# Designing a nanobody against a PKD domain-containing protein

The target is a PKD domain-containing protein from Chitinophagaceae, possibly a single domain of it.

Target sequence: MLAAIATISSCSKAIDCVLEGATTSISATKDASNVKQYTFKPGYLGSHSVSTVDWDFGDGQKTTTTGVASVVHTYATAGTKQVKATIKIKNKNKTCSAMPQKAVEVQ

Starting nanobody, numbered sequentially along the chain: QVQLVESGGGLVQAGGSLRLSCAASGITFPINQMAWYRQDPGKQRALVARILRAGLTDYDDSVKGRFTISRDNAKNTVHLQMNSLKPEDTAVYYCNAVVVDENKKYWGQGTQVTVSS

Here is the predicted structure of the unmutated complex.
């Protein structure tokens, strides 16, 4: 299990972004019938809200979701994929980005 | 079985001090963040103070300079030293633990703090 690493973004209070990032994660669930298909969901355990999530699936494919919505992605090839989520966290006038990552071993 | 057990609440006169303690058991992954929340009747729980495993802290503006959060990573305990207490600090205080590896938050049962004028 790889640890999620959150990085500080353009938030004006860097301490707040580090604290928010420490609560973020990526959930990955392999489909029961298709070993190359995964459902990804952003994890956020802080006290604010998630506005958008920019996904990089580690195979050149990317997408953007809103809130904590899941996204389904099917890989064309086997191998280790480094999945990255850029999670935008918003509380009124303040924003932070956190960038958890997760390695997925696709069969 | 996960348990968060709070202690140290009670009745105190304005200007006094209390020290809240919380011990977390049954959690096998590192606890990324521990925190104290408060809840007033009819309202949602509000963050009072939080502390990361590495020691970085964050406080609500109303308690800065009066409250100090600390944690012991080896014992999975968190403390809230509450000084210069005011009647408006009266609330139920809840211990919270964030475990990113489980994608879960855990809560204690709460401890009443009552500050009389």
């Amino acid at each position: 299990m790889l640890a999620a690493i959150a990085t500080i973004s353009s938030c004006s209070k860097a301490i707040d972004c580090v604290l928010e990032g420490a609560t973020t994660s990526i959930s990955a669930t392999k489909d029961a019938s298709n070993v190359k298909q995964y459902t990804f969901k952003p994890g956020y355990l802080g006290s604010h809200s998630v506005s958008t999530v920019d996904w990089d699936f580690g195979d050149g494919q990317k997408t953007t979701t809103t809130g904590v919505a899941s996204v389904v992605h099917t890989y064309a090839t086997a191998g280790t994929k480094q999945v990255k989520a850029t999670i935008k966290i918003k509380n009124k006038n303040k924003t932070c980005s956190a960038m958890p990552q997760k390695a997925v071993e696709v069969q | 079985q996960v348990q968060l057990v709070e202690s140290g609440g009670g009745l105190v006169q304005a200007g006094g001090s209390l020290r809240l303690s919380c011990a977390a058991s049954g959690i096998t992954f590192p606890i990324n963040q521990m925190a104290w929340y408060r809840q007033d009747p009819g309202k949602q729980r509000a963050l009072v103070a939080r502390i990361l495993r590495a020691g970085l802290t964050d406080y609500d503006d109303s308690v800065k300079g009066r409250f100090t959060i600390s944690r012991d990573n080896a014992k999975n305990t968190v403390h809230l030293q509450m000084n210069s207490l005011k009647p408006e600090d009266t609330a139920v205080y809840y211990c919270n633990a964030v475990v990113v590896d489980e994608n879960k938050k855990y809560w204690g049962q709460g401890t009443q703090v009552t500050v009389s004028s």

All structures and binding effects described here are computed predictions, not laboratory measurements.

## The CDRs facing the target's helix and Leu45 loop

What does Leu52Val do in the binder's CDR2? Predicted affinity is about the same as for the starting design, which remains the incumbent, the best design so far. Valine, though shorter, packs against the same helix residues as leucine, the target's Leu19 and Ala22.

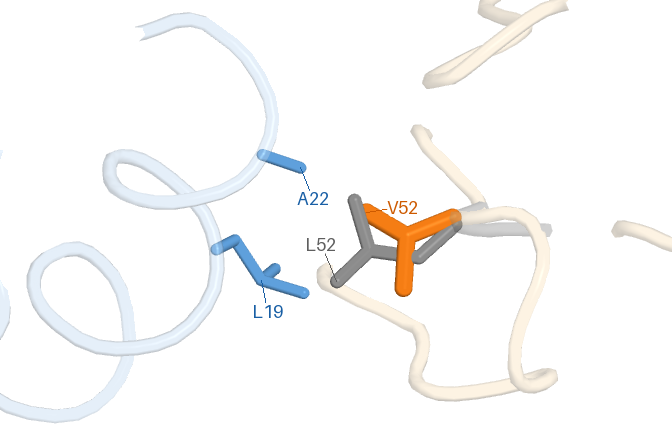
Leu52Val near target Leu19 and Ala22, with the old binder laid onto the new pose; the old side chain is gray, the new one orange and the target's residues blue. Throughout, dashed lines are the polar contacts of just the one model drawn; the text follows the consensus of the predictions, so the two can differ.

How does Lys105Trp fare in CDR3? Predicted affinity decreases sharply. Lysine lies against the target's Leu45, whereas the tryptophan variant cannot be placed on the target with confidence. A bulky, rigid ring may not fit where a slender, flexible chain does.

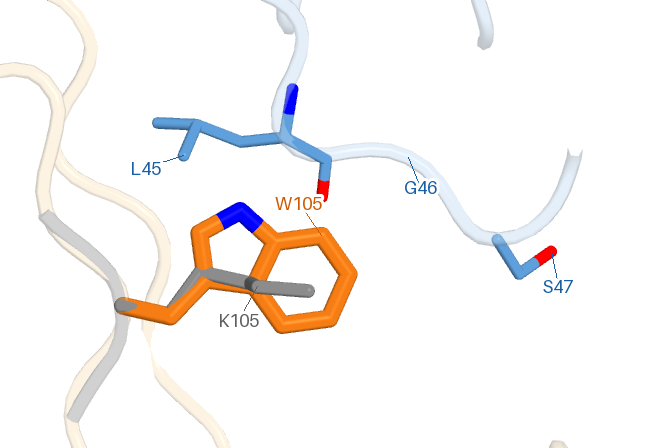
Lys105Trp, laid onto the earlier design's pose, with target Leu45, Gly46 and Ser47.

Does Phe29Leu in CDR1 make a difference? It is expected to have little effect and is not kept. Neither side chain touches the target consistently. Elsewhere, binder Val98 loses its contact with target Thr23, at no evident cost.

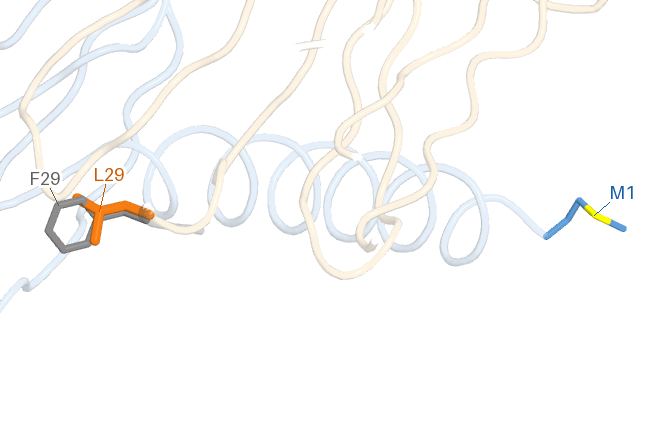
Phe29Leu, shown with target Met1.

What happens when Leu52Ile in CDR2 is combined with Val98Ile in CDR3? The pair is predicted to improve binding, and this variant becomes the incumbent. Position 52 still meets target Leu19 and Ala22, and position 98 still meets Thr23 and Leu45. Isoleucine may fit these largely nonpolar surfaces more snugly, but this variant cannot show which substitution is responsible.

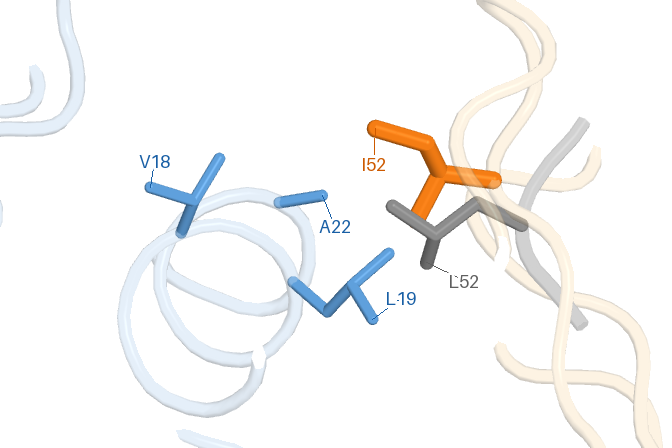
Leu52Ile beside target Val18, Leu19 and Ala22.

## The helix and the strand that follows it

What comes of Val100Ile in CDR3? It is expected to hurt binding and is dropped. In the incumbent, valine rests on target Thr23 and Ser25, where the helix gives way to a strand. Isoleucine keeps only Thr23, and binder Asp58 comes away from target Leu19, suggesting that the extra carbon shifts the binder's seating.

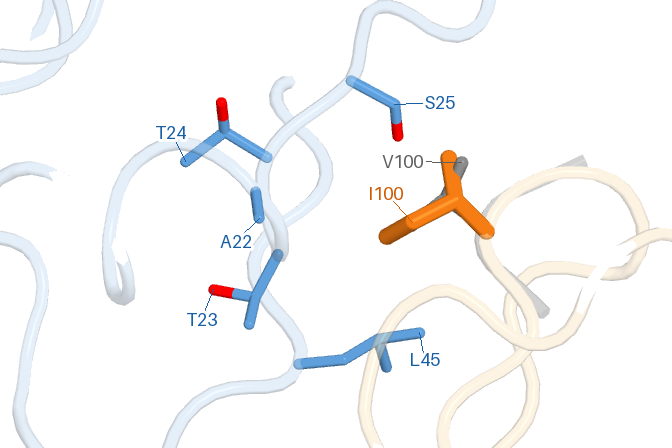
Val100Ile with target Thr23, Ser25 and their neighbors.

And Val100Asn, at the same site? This substitution is predicted to impair binding severely. Valine's packing on Thr23 and Ser25 gives way to a complex with no reliable pose. Although both target residues carry hydroxyl groups, the site seems to favor a compact nonpolar shape over a polar amide.

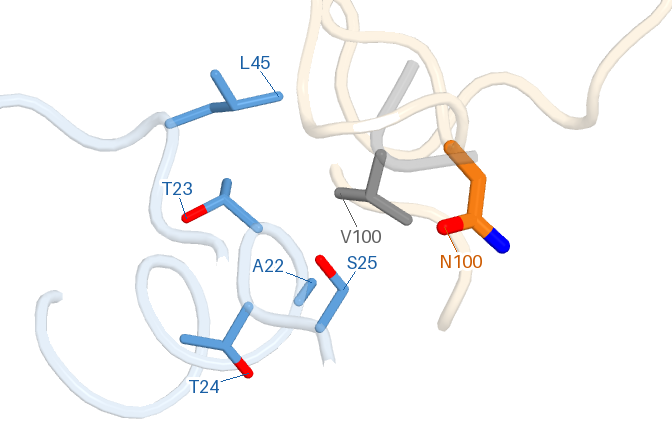
Val100Asn, laid onto the earlier design's pose, with target Thr23, Ser25 and Leu45.

What is the effect of Arg50Tyr in CDR2? Predicted affinity decreases, so arginine stays. In the incumbent it forms salt bridges with target Asp16 and Glu20 while lying against Leu19. Tyrosine keeps the Leu19 contact and hydrogen-bonds to Glu20, but a neutral hydroxyl is probably a poor replacement for a positive charge beside these acids. Binder Asn32 gains a hydrogen bond to the target's Ala22 backbone, while binder Val100 loses Ser25.

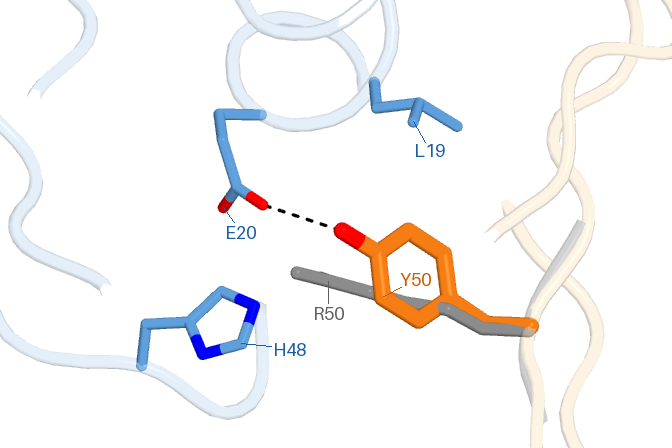
Arg50Tyr with target Leu19, Glu20 and His48, the old binder laid onto the new pose.

## The CDR2 and CDR3 sides of the interface

How does Leu56Tyr perform in CDR2? Predicted affinity holds steady, and the incumbent stands. Leucine covers target Val18 and Leu19, while tyrosine meets only Val18. Packing on Leu19 from this position appears dispensable.

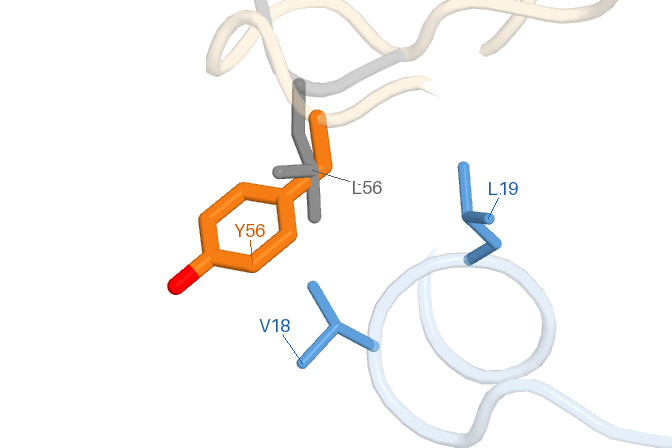
Leu56Tyr beside target Val18 and Leu19.

What follows from Asn103Leu in CDR3? It is expected neither to help nor to hurt, and is not retained. Asparagine only grazes target Leu45, and leucine settles against Gly43 instead. That contact alone seems to add little.

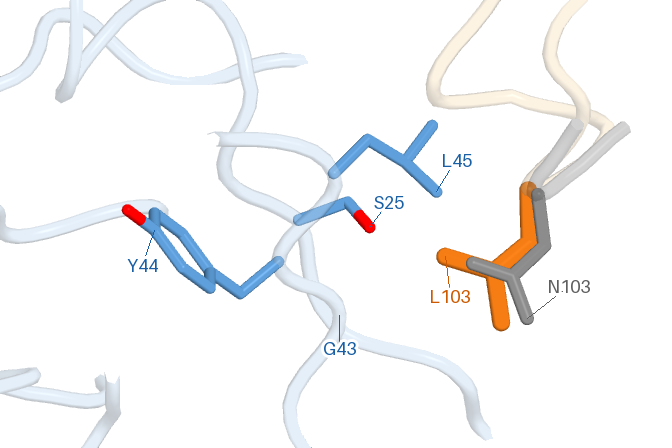
Asn103Leu with target Gly43, Tyr44 and Leu45.

What about Leu56Asn in CDR2? Predicted affinity increases, making this variant the incumbent. Leucine packs on target Val18 and Leu19, whereas asparagine merely brushes them, so the contacts do not explain the gain. A small polar residue may suit a partly exposed position or the shape of the loop.

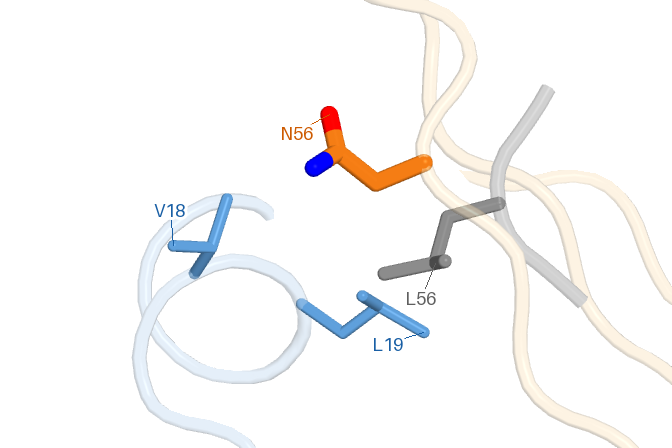
Leu56Asn beside target Val18 and Leu19.

What does the reversion Ile52Leu do in this setting? It is expected to hurt binding badly, and isoleucine stays. The incumbent's Ile52 spans target Val18, Leu19 and Ala22, but leucine misses Val18. Across the interface, binder Lys105 also loses a hydrogen bond to the target's Leu45 backbone. The two isomers differ only in branching, so shape evidently matters here, perhaps more now that position 56 scarcely covers Val18.

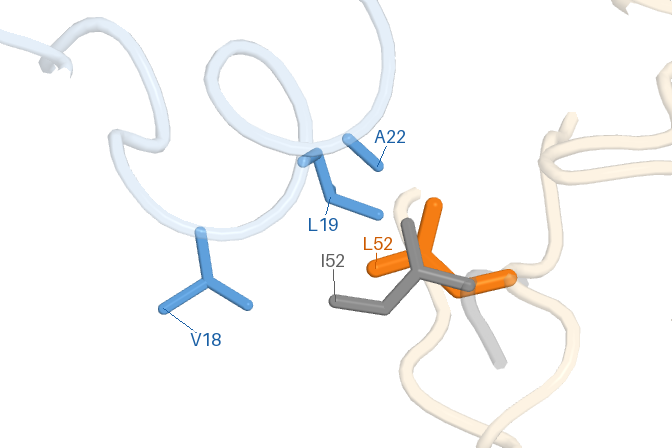
Ile52Leu with target Val18, Leu19 and Ala22.

How does Tyr59Val in CDR2 compare? Predicted affinity is essentially unchanged, and the substitution is not adopted. The backbone of Tyr59 hydrogen-bonds to target Lys13, while valine has no lasting contact with the target. This bond seems to contribute little by itself.

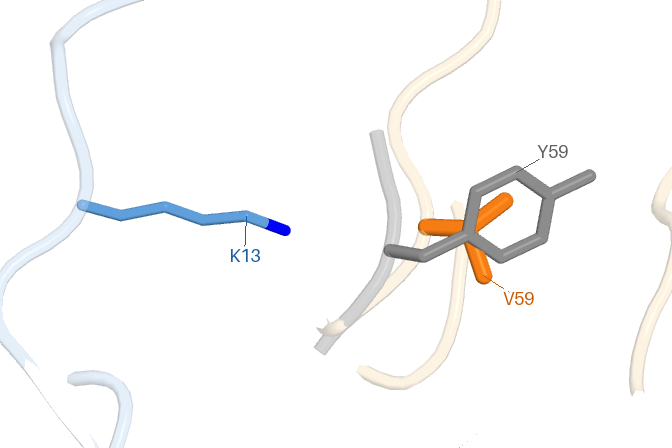
Tyr59Val, shown with target Lys13.

What does Asn103Phe do in CDR3? It is expected to help, and the variant takes over as incumbent. Where asparagine skims target Leu45, phenylalanine lies across both Gly43 and Leu45. Glycine has no side chain and so leaves room for a flat ring, which may cover a patch that leucine only partly reaches.

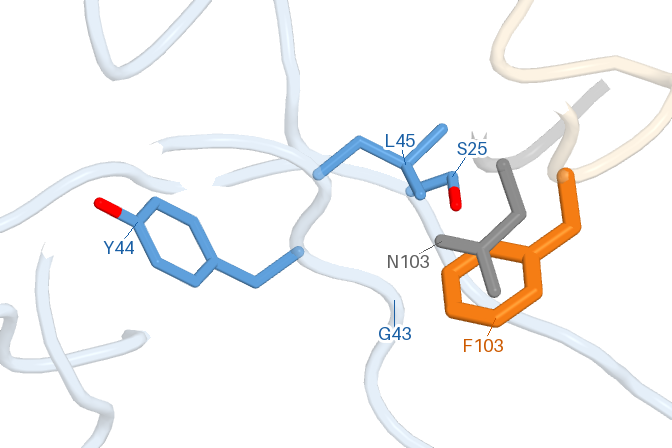
Asn103Phe with target Gly43, Tyr44 and Leu45.

## Around Ala22, Thr23 and Leu45

What results from Asn32Phe in CDR1? Predicted affinity decreases steeply, so the substitution is discarded. Asparagine makes only glancing contact with target Ala22, yet with phenylalanine no dependable pose emerges. There may be too little space beside the helix for a ring: a light contact need not mean spare room.

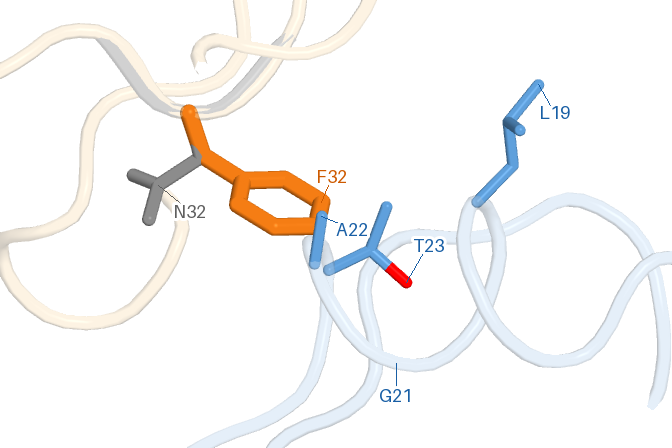
Asn32Phe, laid onto the earlier design's pose, with target Leu19, Gly21, Ala22 and Thr23.

How does Lys104Leu in CDR3 turn out? It is predicted to impair binding and is left behind. Both residues hardly reach target Leu45, so the cause looks indirect. Neighboring Phe103 leaves Leu45 and picks up target Ser27, while binder Asp58 and Tyr59 lose their salt bridge and backbone hydrogen bond, respectively, to target Lys13. The substitution may reposition CDR3 and tilt the binder.

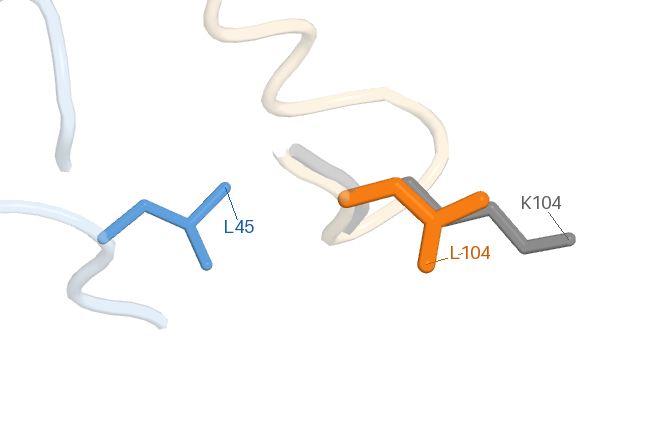
Lys104Leu near target Leu45.

And next door, what does Lys105Gln do? Predicted affinity decreases, and lysine is retained. It both packs on target Leu45 and hydrogen-bonds to that residue's backbone, whereas glutamine scarcely makes contact. The links from binder Asp58 and Tyr59 to target Lys13 disappear too. Lysine's long, flexible, amine-tipped chain probably does a double job that neither glutamine nor tryptophan can match.

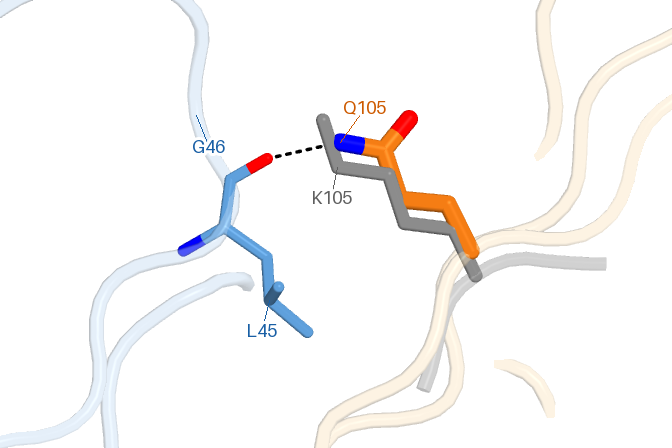
Lys105Gln with target Leu45 and Gly46.

What is the outcome of Val100Ala in CDR3? The substitution is expected to hurt greatly and is rejected. Valine sits on target Thr23 and Ser25, but alanine makes no stable contact. Binder Asn32 now packs on target Ala22 and hydrogen-bonds to its backbone, yet the Asp58 and Tyr59 links to target Lys13 are lost, as is the hydrogen bond from Lys105 to target Leu45. With larger, smaller and polar replacements all faring worse, valine looks like a closely fitted anchor.

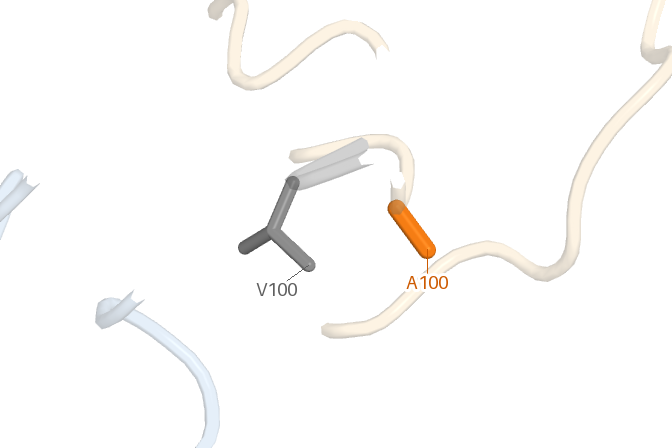
Val100Ala, with the old binder laid onto the new pose and no target residue near enough to draw.

What does Phe103Tyr change in CDR3? Predicted affinity stays about level, so the incumbent keeps phenylalanine. Tyrosine preserves the packing on target Gly43 and Leu45, adds contact with Tyr44 and hydrogen-bonds to its backbone. The shared ring likely supplies the benefit, while the new bond may only repay the cost of taking a hydroxyl out of water.

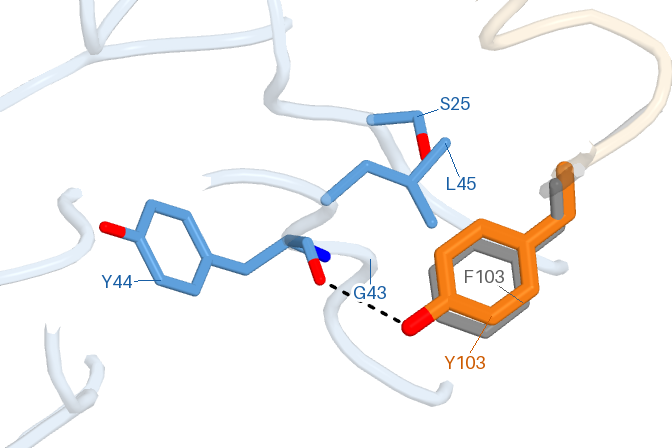
Phe103Tyr with target Gly43, Tyr44 and Leu45.

How does Ile52Val fare in CDR2? It is predicted to impair binding, so isoleucine remains. Valine holds target Leu19 and Ala22 but gives up Val18. Binder Asn56 moves against Val18, apparently without making up the loss, and Tyr59 loses its hydrogen bond to target Lys13. Valine and leucine both miss Val18, which may explain why they perform alike in the starting design and both trail isoleucine here.

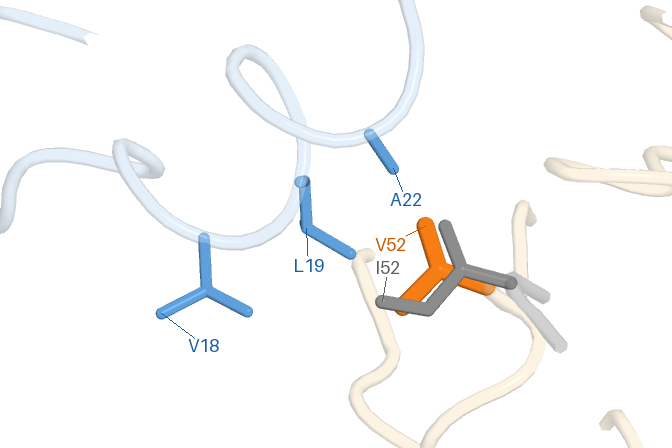
Ile52Val with target Val18, Leu19 and Ala22.

## The whole interface

The best design carries Leu52Ile, Leu56Asn, Val98Ile and Asn103Phe. Its predicted affinity is far higher than that of the starting nanobody, though the modelled interface is only moderately confident.

Final sequence: QVQLVESGGGLVQAGGSLRLSCAASGITFPINQMAWYRQDPGKQRALVARIIRAGNTDYDDSVKGRFTISRDNAKNTVHLQMNSLKPEDTAVYYCNAIVVDEFKKYWGQGTQVTVSS

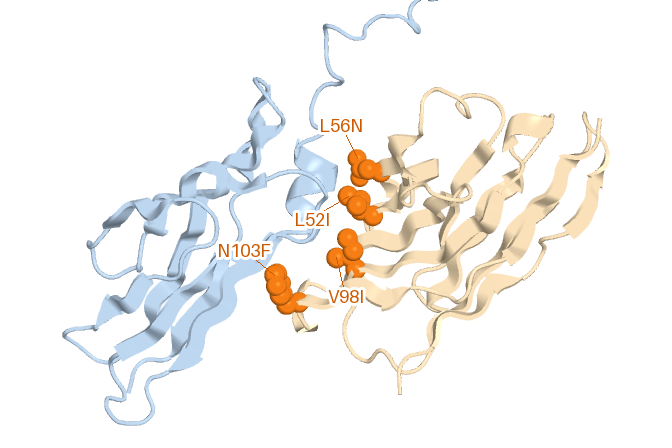
The final complex, with the target pale blue, the binder pale orange and the side chains that differ from the start as orange spheres.

Along the target's helix, the predictions favor isoleucine at binder position 52, spanning Val18, Leu19 and Ala22, and a positively charged arginine at 50, paired with Glu20. Position 56 does better with small, polar asparagine than with leucine or tyrosine. Against target Thr23 and Ser25, position 100 calls for valine's size and nonpolar character.

Around target Leu45, the predictions favor an aromatic ring at 103, either phenylalanine or tyrosine, and lysine at 105 for both packing and a backbone hydrogen bond. Ile98 also packs there, though its contribution is never isolated. At the other edge, binder Asp58 pairs with target Lys13, while Tyr59's backbone bond to it seems optional.

The predictions argue against bulky rings at 32 and 105, glutamine at 105, leucine at 104, losing the charge at 50, and even small changes of shape at 52 and 100. Overall, they favor a close fit and well-placed charge over simply adding hydrophobic bulk.